# Tuning a nanobody against a Paraclostridium protein

The target is an endonuclease/exonuclease/phosphatase family protein from Paraclostridium.

Target sequence: TDGVYLRSKKEQRGFIHTQFFINNKVVNIINTHLGLNEEERKIQIEEIYSYVNDLRGKIIICGDFNQTNIKIKDYYDLSILFSCENIETFQPSKSRIDYIFMSKNLRPSRYKVEFINLSDHYPVIGEFII

Starting nanobody, numbered sequentially rather than by an antibody scheme: QVQLQESGGGLVQPGGSLRLSCAASGSISSDNVMGWYRQTPGNQRELVATIFSDGSTLYADSLKGRFTISRENAENTVYLQMNSLKPEDTAIYYCKYIDMSSDDFTDFYWGQGTQVTVSS

Co-folded model of the target and the binder:
């Protein structure tokens, strides 16, 4: 899209925060890969939530959460919004462990899981109106 | 703790119109998302339209321009105006309520569904 500029990319403990300017709006993308231990995942989610609470602009939180039924306060789960919550993203256990969450000031236009056999995870795609 | 009552389905000829309604009752929050989804036999439920707490809307691409979602002033009832109906719109239409106000996020509730049949 016109006017997309990378403003910053910060590697944090357990996630990458990439910030863009898109159409004169700040868009924050938090990409994470959570650990395999449940207590570790709880701590990681709390750290991400605390971090994003200080951000301005639009926020997308995505990645491999290694757990089903993950919830983040005040964020919309795109899969639930599109009634795709039962569509697997991880082939070995046939579970949905890859997520796209959006802040309330964002609006999506599309969500899908691509059934491509290039990995044991299926790509998850979200499209947004900026 | 939220109950949804759908109505307005039925049999209609191609090119006709129907208006679906969904009344929510129970522990209704001011921060919610409501929408309409549909399901045909052998398929998963698919998005038709949603309306967010700020009044903005989202429609499935394939239905663009034929269906309109709206919300009553009381914000406990949503409607789906369905125009220019086609046989492929035949499905069970479900209302969905998504509660965004509690610490137990992404709580959602489904209605029982209402049948829409478009047949020549």
């Amino acid at each position: 899209t016109d006017g997309v500029y990378l403003r910053s990319k910060k590697e944090q403990r357990g996630f990458i925060h990439t910030q863009f300017f898109i159409n004169n709006k700040v868009v924050n993308i938090i990409n994470t890969h959570l650990g395999l231990n449940e207590e570790e995942r709880k701590i990681q989610i709390e750290e991400i939530y605390s971090y994003v609470n200080d951000l301005r602009g639009k926020i997308i939180i995505c990645g491999d959460f290694n757990q089903t039924n993950i919830k983040i306060k005040d964020y919309y789960d795109l899969s639930i919004l599109f009634s795709c919550e039962n569509i697997e993203t991880f082939q070995p256990s046939k579970s949905r462990i890859d997520y796209i969450f959006m802040s309330k000031n964002l609006r999506p236009s599309r969500y899908k899981v691509e059934f491509i056999n290039l990995s044991d995870h299926y790509p998850v795609i979200g499209e947004f109106i900026i | 703790q939220v109950q949804l009552q759908e109505s307005g389905g039925g049999l209609v000829q191609p090119g006709g119109s129907l208006r679906l309604s969904c009344a929510a009752s129970g522990s209704i929050s001011s921060d919610n998302v409501m929408g309409w989804y549909r399901q045909t036999p052998g398929n998963q439920r698919e998005l038709v339209a949603t309306i967010f707490s700020d009044g903005s809307t989202l429609y499935a691409d394939s239905l663009k321009g034929r269906f309109t979602i709206s919300r009553e002033n009381a914000e406990n009832t949503v409607y789906l105006q369905m125009n220019s109906l086609k046989p492929e719109d035949t499905a069970i239409y479900y209302c969905k309520y998504i509660d965004m106000s509690s610490d137990d996020f992404t709580d959602f509730y489904w209605g029982q569904g209402t049948q829409v049949t478009v047949s020549s």

All structures and binding outcomes here are computational predictions, not measurements.

## 1. Positions 52 and 98

If F to E at position 52 and I to Y at position 98 go into the starting binder, our first template, is the complex more or less stable? It is predicted to be far less stable.

In the template, F52 of CDR2 rests against the target's Y76, L81, M102 and R107, while I98 of CDR3 meets target I80 and L81. The variant cannot be placed reliably. Burying a charge or crowding in a ring could each be responsible, and neither mutation is kept.

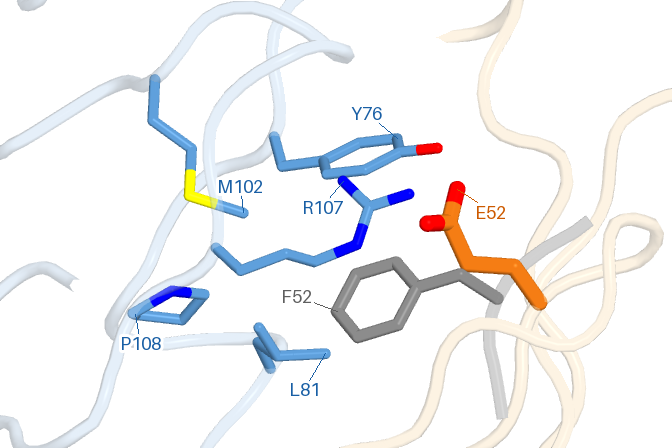
F to E at position 52, overlaid on the earlier pose, with the old side chain gray, the new one orange and target Y76, L81, M102 and R107 blue. In every panel, a dashed line is a polar contact in that particular model; the text goes by what most predictions agree on, which may be fewer bonds.

## 2. Positions 52 and 107

Should we expect F to Y at position 52, with D to G at position 107, to keep, gain or lose binding? The pair is predicted to lose a great deal.

No dependable docking emerges. Tyrosine adds a hydroxyl to a largely nonpolar contact. Binder D107 has no regular partner, though glycine might loosen CDR3. This variant cannot separate the two effects.

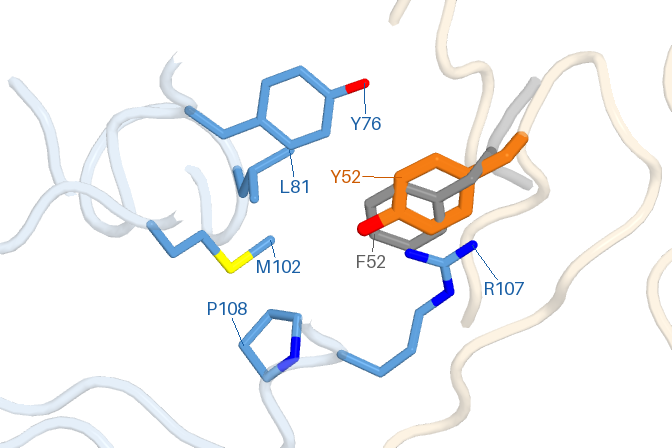
F to Y at position 52, near target Y76, L81, M102 and R107.

## 3. Position 58

What happens to binding if we go with L to F at position 58? Predicted binding gets weaker, so leucine stays.

Both side chains lie against the target's F82 and P108, but elsewhere binder T106 loses touch with target I80. The larger ring finds no new partner and may nudge the binder out of position.

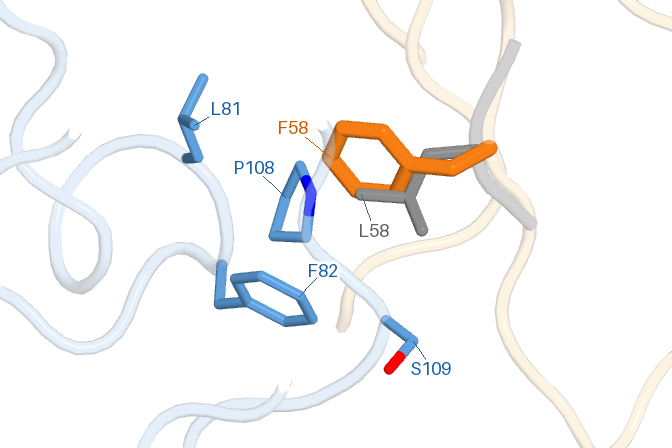
L to F at position 58, beside target L81, F82, P108 and S109.

## 4. Positions 104 and 108

After D to Y at position 104 and F to Y at position 108, does the binder hold on more or less avidly? More avidly, the prediction suggests, and this variant becomes the template.

Binder D104 only grazes target K71, whereas Y104 leans on target K73. Binder Y108 keeps the old ring's contacts with target I80 and E85. An aromatic face can suit lysine's long hydrocarbon stem, but either mutation could supply the gain.

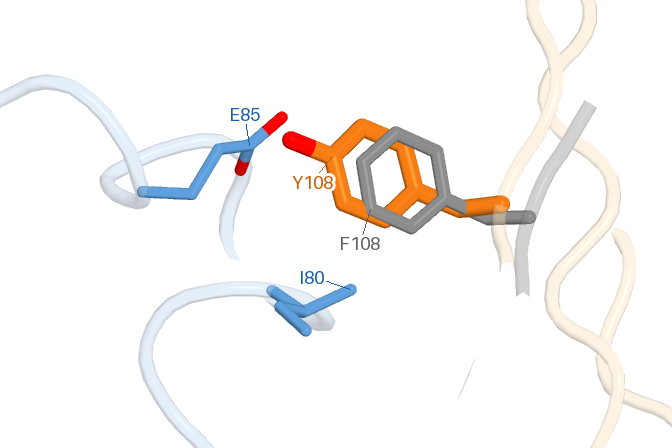
F to Y at position 108, with target I80 and E85.

## 5. Positions 31 and 104

What happens to affinity when D to W at position 31 and Y to T at position 104 are introduced? Computed affinity rises, and both mutations enter the template.

In CDR1, D31 forms a salt bridge with target K104. W31 instead spreads over the target's D74, Y76 and K104 and hydrogen bonds to Y76. Binder T104 gives up the contact with target K73, so the broad indole is the likelier, though not isolated, cause.

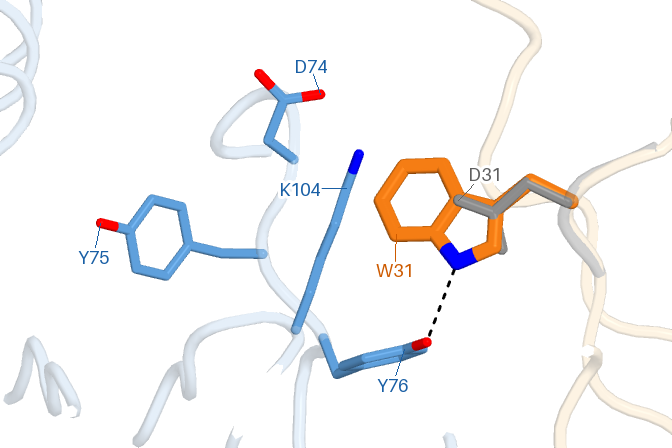
D to W at position 31, among target D74, Y75, Y76 and K104.

## 6. Positions 96 and 108

Does K to Y at position 96, with Y to W at position 108, hurt or help binding? It hurts badly in the prediction.

Binder K96 hydrogen bonds to the backbone of target I80 and pairs with target E85, and binder Y108 touches the same residues. The variant has no trustworthy placement. Losing the positive charge or adding bulk could explain that, and the template stands.

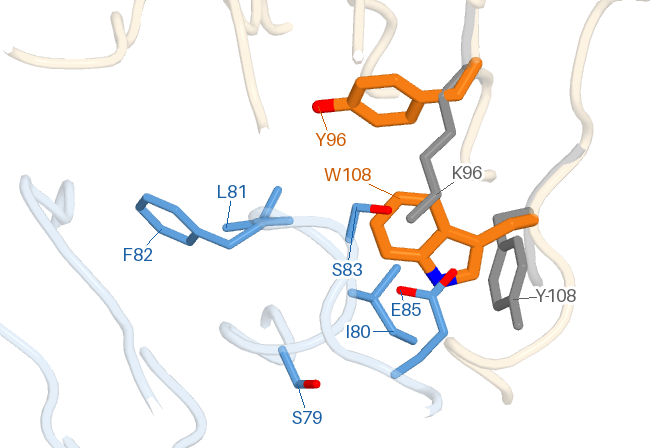
K to Y at position 96 and Y to W at position 108, overlaid on the earlier pose near target I80 and E85.

## 7. Position 100

Would M to D at position 100 make the complex more or less stable? Less stable, as modelled, so methionine remains.

Binder M100 rests on target Y76. Aspartate adds a hydrogen bond there and a salt bridge to target K104, but binder W31 loses its hold on target D74 and Y76. The new polar contacts apparently do not repay that loss.

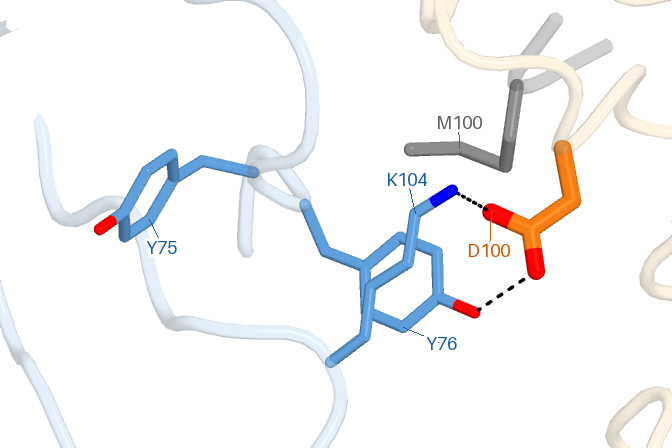
M to D at position 100, with target Y75, Y76 and K104.

## 8. Positions 58 and 108

Is a variant with L to V at position 58 and Y to N at position 108 likely to keep, gain or lose binding? It is expected to lose heavily.

The template's L58 reaches target F82, P108 and S109, and its Y108 covers target I80 and E85. Both replacements are smaller and may leave gaps, although the resulting complex is too uncertain to inspect.

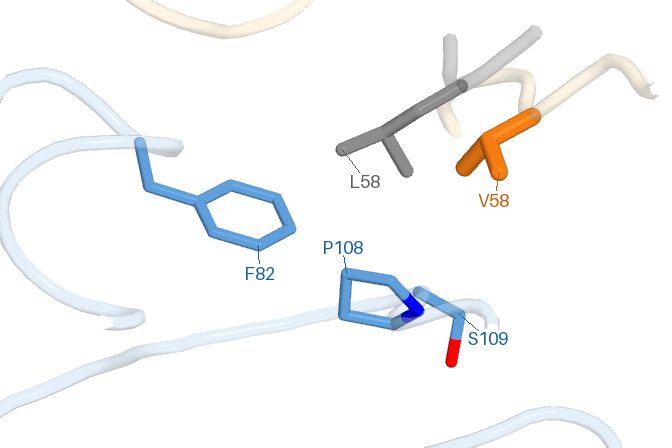
L to V at position 58, near target F82, P108 and S109.

## 9. Positions 31 and 100

What if we go with W to D at position 31 and M to L at position 100? Predicted binding is roughly unchanged, and the template stays.

Binder D31 gives up the indole's packing, but regains its salt bridge to target K104 and makes a backbone hydrogen bond with target Y76. Binder L100 extends beyond Y76 to target D74, Y75 and K104, perhaps compensating for the missing tryptophan.

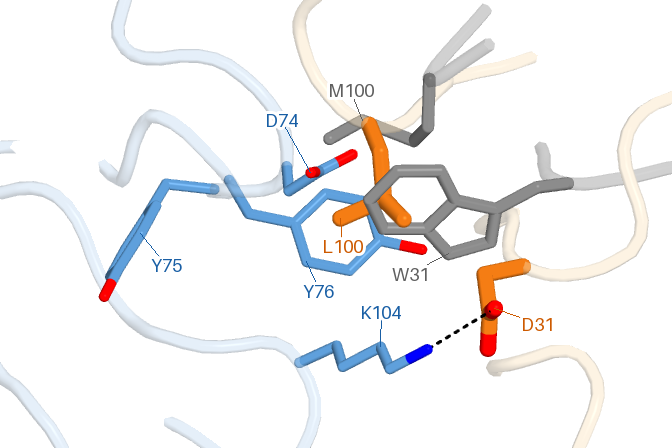
W to D at position 31 and M to L at position 100, with target D74, Y75, Y76 and K104.

## 10. Positions 54 and 107

After D to Y at position 54 and D to N at position 107, is binding more or less avid? Far less avid, according to the prediction.

The template's D54 forms a salt bridge with target R107, and its D107 now forms one with target K71. Removing these negative charges plausibly explains why no convincing complex appears, though each mutation's share is unknown.

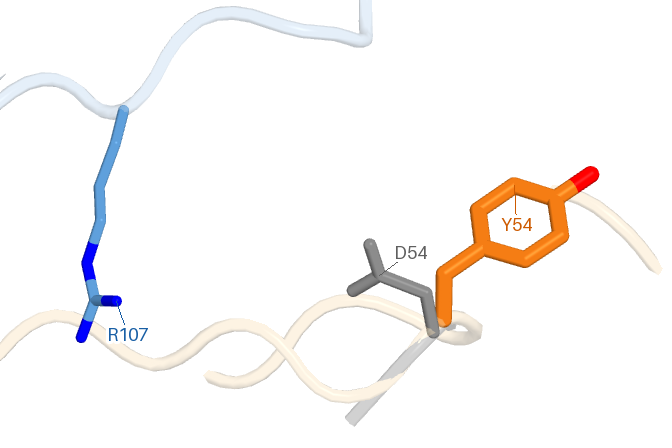
D to Y at position 54, beside target R107.

## 11. Position 104

How does affinity respond to T to Y at position 104? Predicted affinity rises, and the restored tyrosine joins the template.

Binder T104 has no lasting contact, and Y104 merely brushes target K71. Nearby, binder D103 gains a salt bridge to target K73, and target K71 trades its bridge with binder D107 for a hydrogen bond with binder T106. Tyrosine may therefore act by shaping CDR3. This template differs from variant 4 only by W31, supporting the tryptophan's value too.

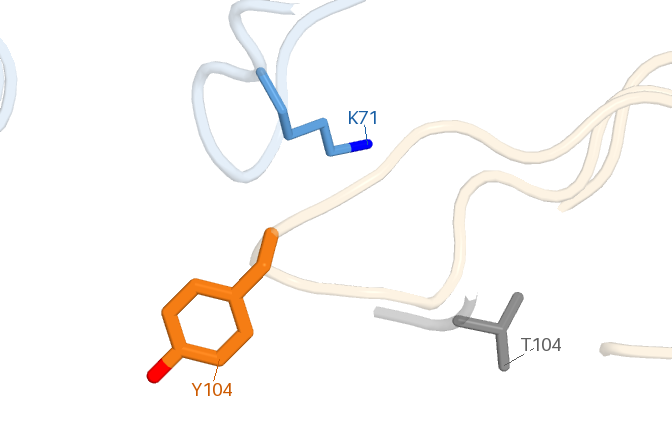
T to Y at position 104 near target K71, with the old binder overlaid on the new pose.

## 12. Position 56

Does S to K at position 56 help or hurt? It hurts predicted binding severely.

Binder S56 hydrogen bonds to target R107. Lysine brings a long, positive side chain toward that arginine, so repulsion or crowding probably explains the lack of a reliable binding arrangement.

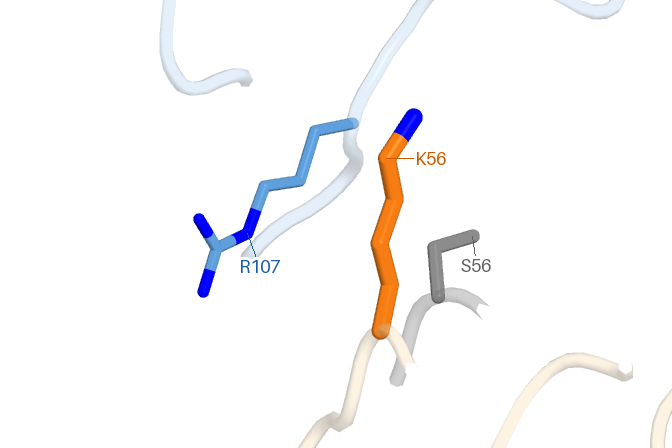
S to K at position 56, beside target R107.

## 13. Positions 59 and 102

With Y to D at position 59 and S to D at position 102, is the complex more or less stable? It is computed to be about equally stable, and neither mutation is adopted.

Binder position 59 has no persistent target contact in either form. Position 102 keeps its backbone hydrogen bond to target K71, which likely depends little on the side chain.

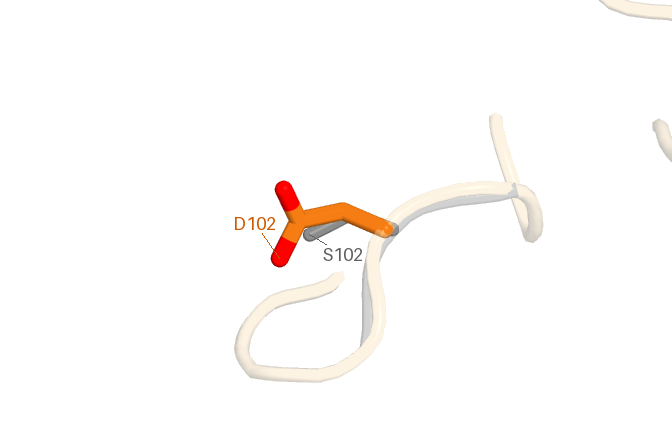
S to D at position 102, with no target residue close enough to draw.

## 14. Positions 102 and 108

Would S to G at position 102 and Y to G at position 108 keep, gain or lose binding? A large loss is predicted.

Binder G108 no longer reaches target I80 and E85, while G102 drops the bond to target K71 and only skims target D74. Despite new backbone hydrogen bonds elsewhere, binder W31 also leaves target D74 and Y76. Lost packing and a floppier loop may both contribute.

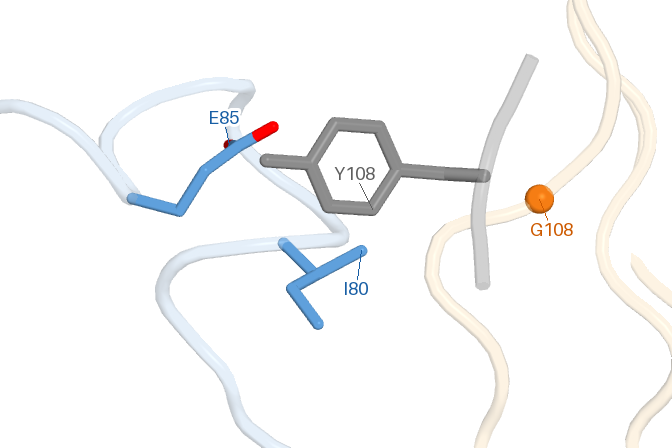
Y to G at position 108, with target I80 and E85.

## 15. Position 98

What happens if we choose I to W at position 98? Modelled binding gets much weaker.

Tryptophan retains isoleucine's contacts with target I80 and L81 and also reaches Y76. However, binder V33 and Y37 stop packing against target L81, and binder W31 parts from target D74. The bulky ring seems to wedge its neighbors away.

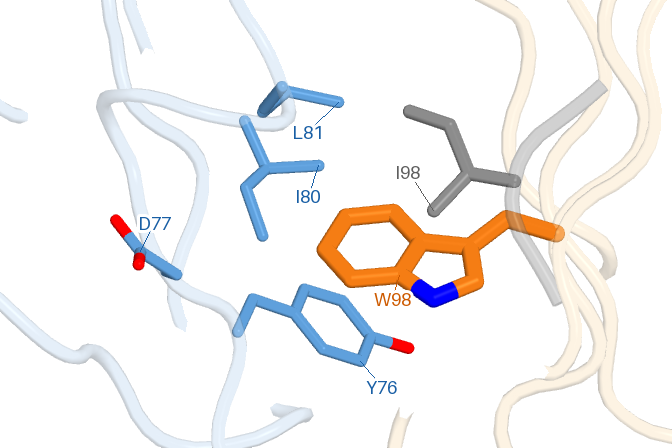
I to W at position 98, among target Y76, D77, I80 and L81.

## 16. Position 52

After F to Y at position 52 alone, does the binder bind more or less avidly? Much less avidly, by prediction.

Phenylalanine's fit against target Y76, L81, M102 and R107 gives way to an uncertain placement. Only a hydroxyl is added, suggesting that the site lacks room or a partner for it. This could also account for variant 2.

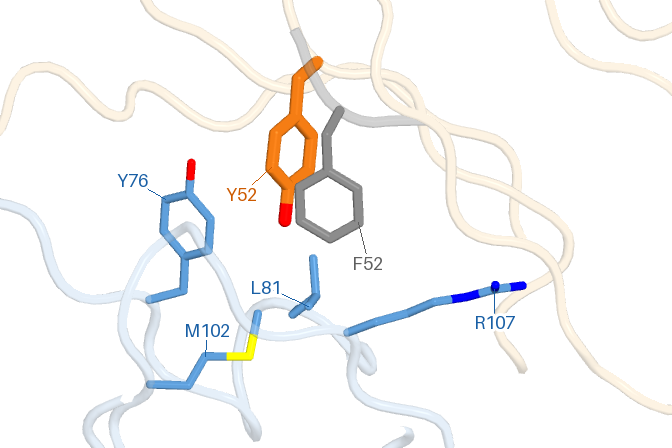
F to Y at position 52, with target Y76, L81, M102 and R107.

## 17. Position 52

What does F to M at position 52 do to affinity? Predicted affinity falls sharply.

Methionine is nonpolar, yet it yields no credible complex. The patch around target Y76 and L81 seems to need phenylalanine's flat, rigid shape as well as its hydrophobicity.

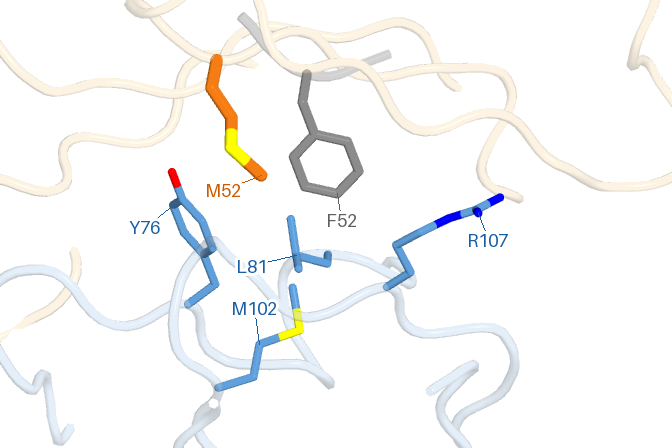
F to M at position 52, with target Y76, L81, M102 and R107.

## 18. Positions 103 and 105

Do D to Q at position 103 and F to L at position 105 hurt or help? They hurt predicted binding greatly, and neither is kept.

Neutral Q103 loses the salt bridge to target K73, while binder position 105 only grazes target K71 either way. Binder W31 and V33 also lose contacts. The missing charge is a plausible cause, but F105 might support the loop's shape.

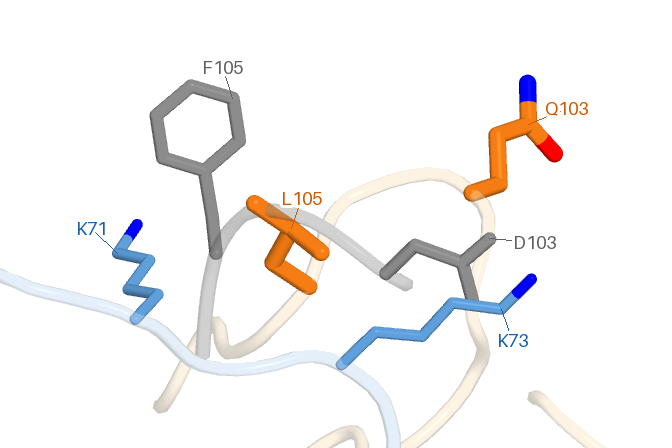
D to Q at position 103 and F to L at position 105 near target K71 and K73, with the old binder overlaid on the new pose.

## What the target wants

Variant 11 is the best design, with far better predicted binding than the start. It carries D to W at position 31, D to Y at position 104 and F to Y at position 108.

Final sequence: QVQLQESGGGLVQPGGSLRLSCAASGSISSWNVMGWYRQTPGNQRELVATIFSDGSTLYADSLKGRFTISRENAENTVYLQMNSLKPEDTAIYYCKYIDMSSDYFTDYYWGQGTQVTVSS

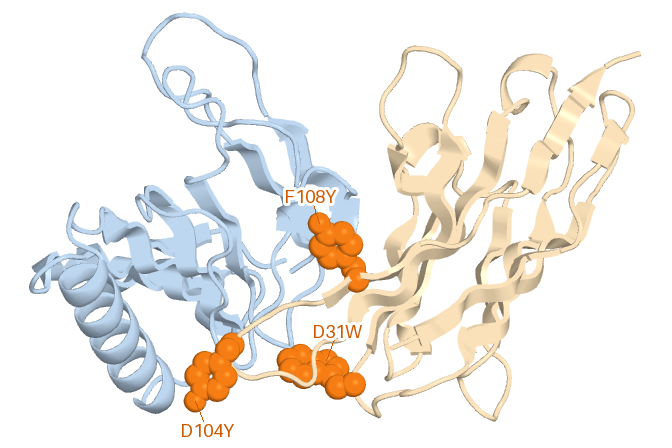
The final complex, with the target pale blue, the binder pale orange and side chains that differ from the start as orange spheres.

The predictions favor a closely fitted nonpolar center over the target's Y76 and helical I80, L81 and F82. The binder supplies phenylalanine at 52, leucine at 58, isoleucine at 98 and an aromatic ring at 108, supported by V33 and framework Y37 and L47. Tryptophan at 31 with methionine at 100 suits the target's D74 to Y76 loop, although aspartate with leucine does about as well. Tyrosine is favored over threonine at 104.

Around this center, they favor complementary polar partners: binder D54 and S56 for target R107, binder K96 for target E85, and binder D103 for target K73. They disfavor every replacement tried at 52, extra bulk at 58 or 98, lysine at 56 and aspartate at 100. Paired mutations also caution against shrinking 108 or removing the charges at 54, 96 and 103.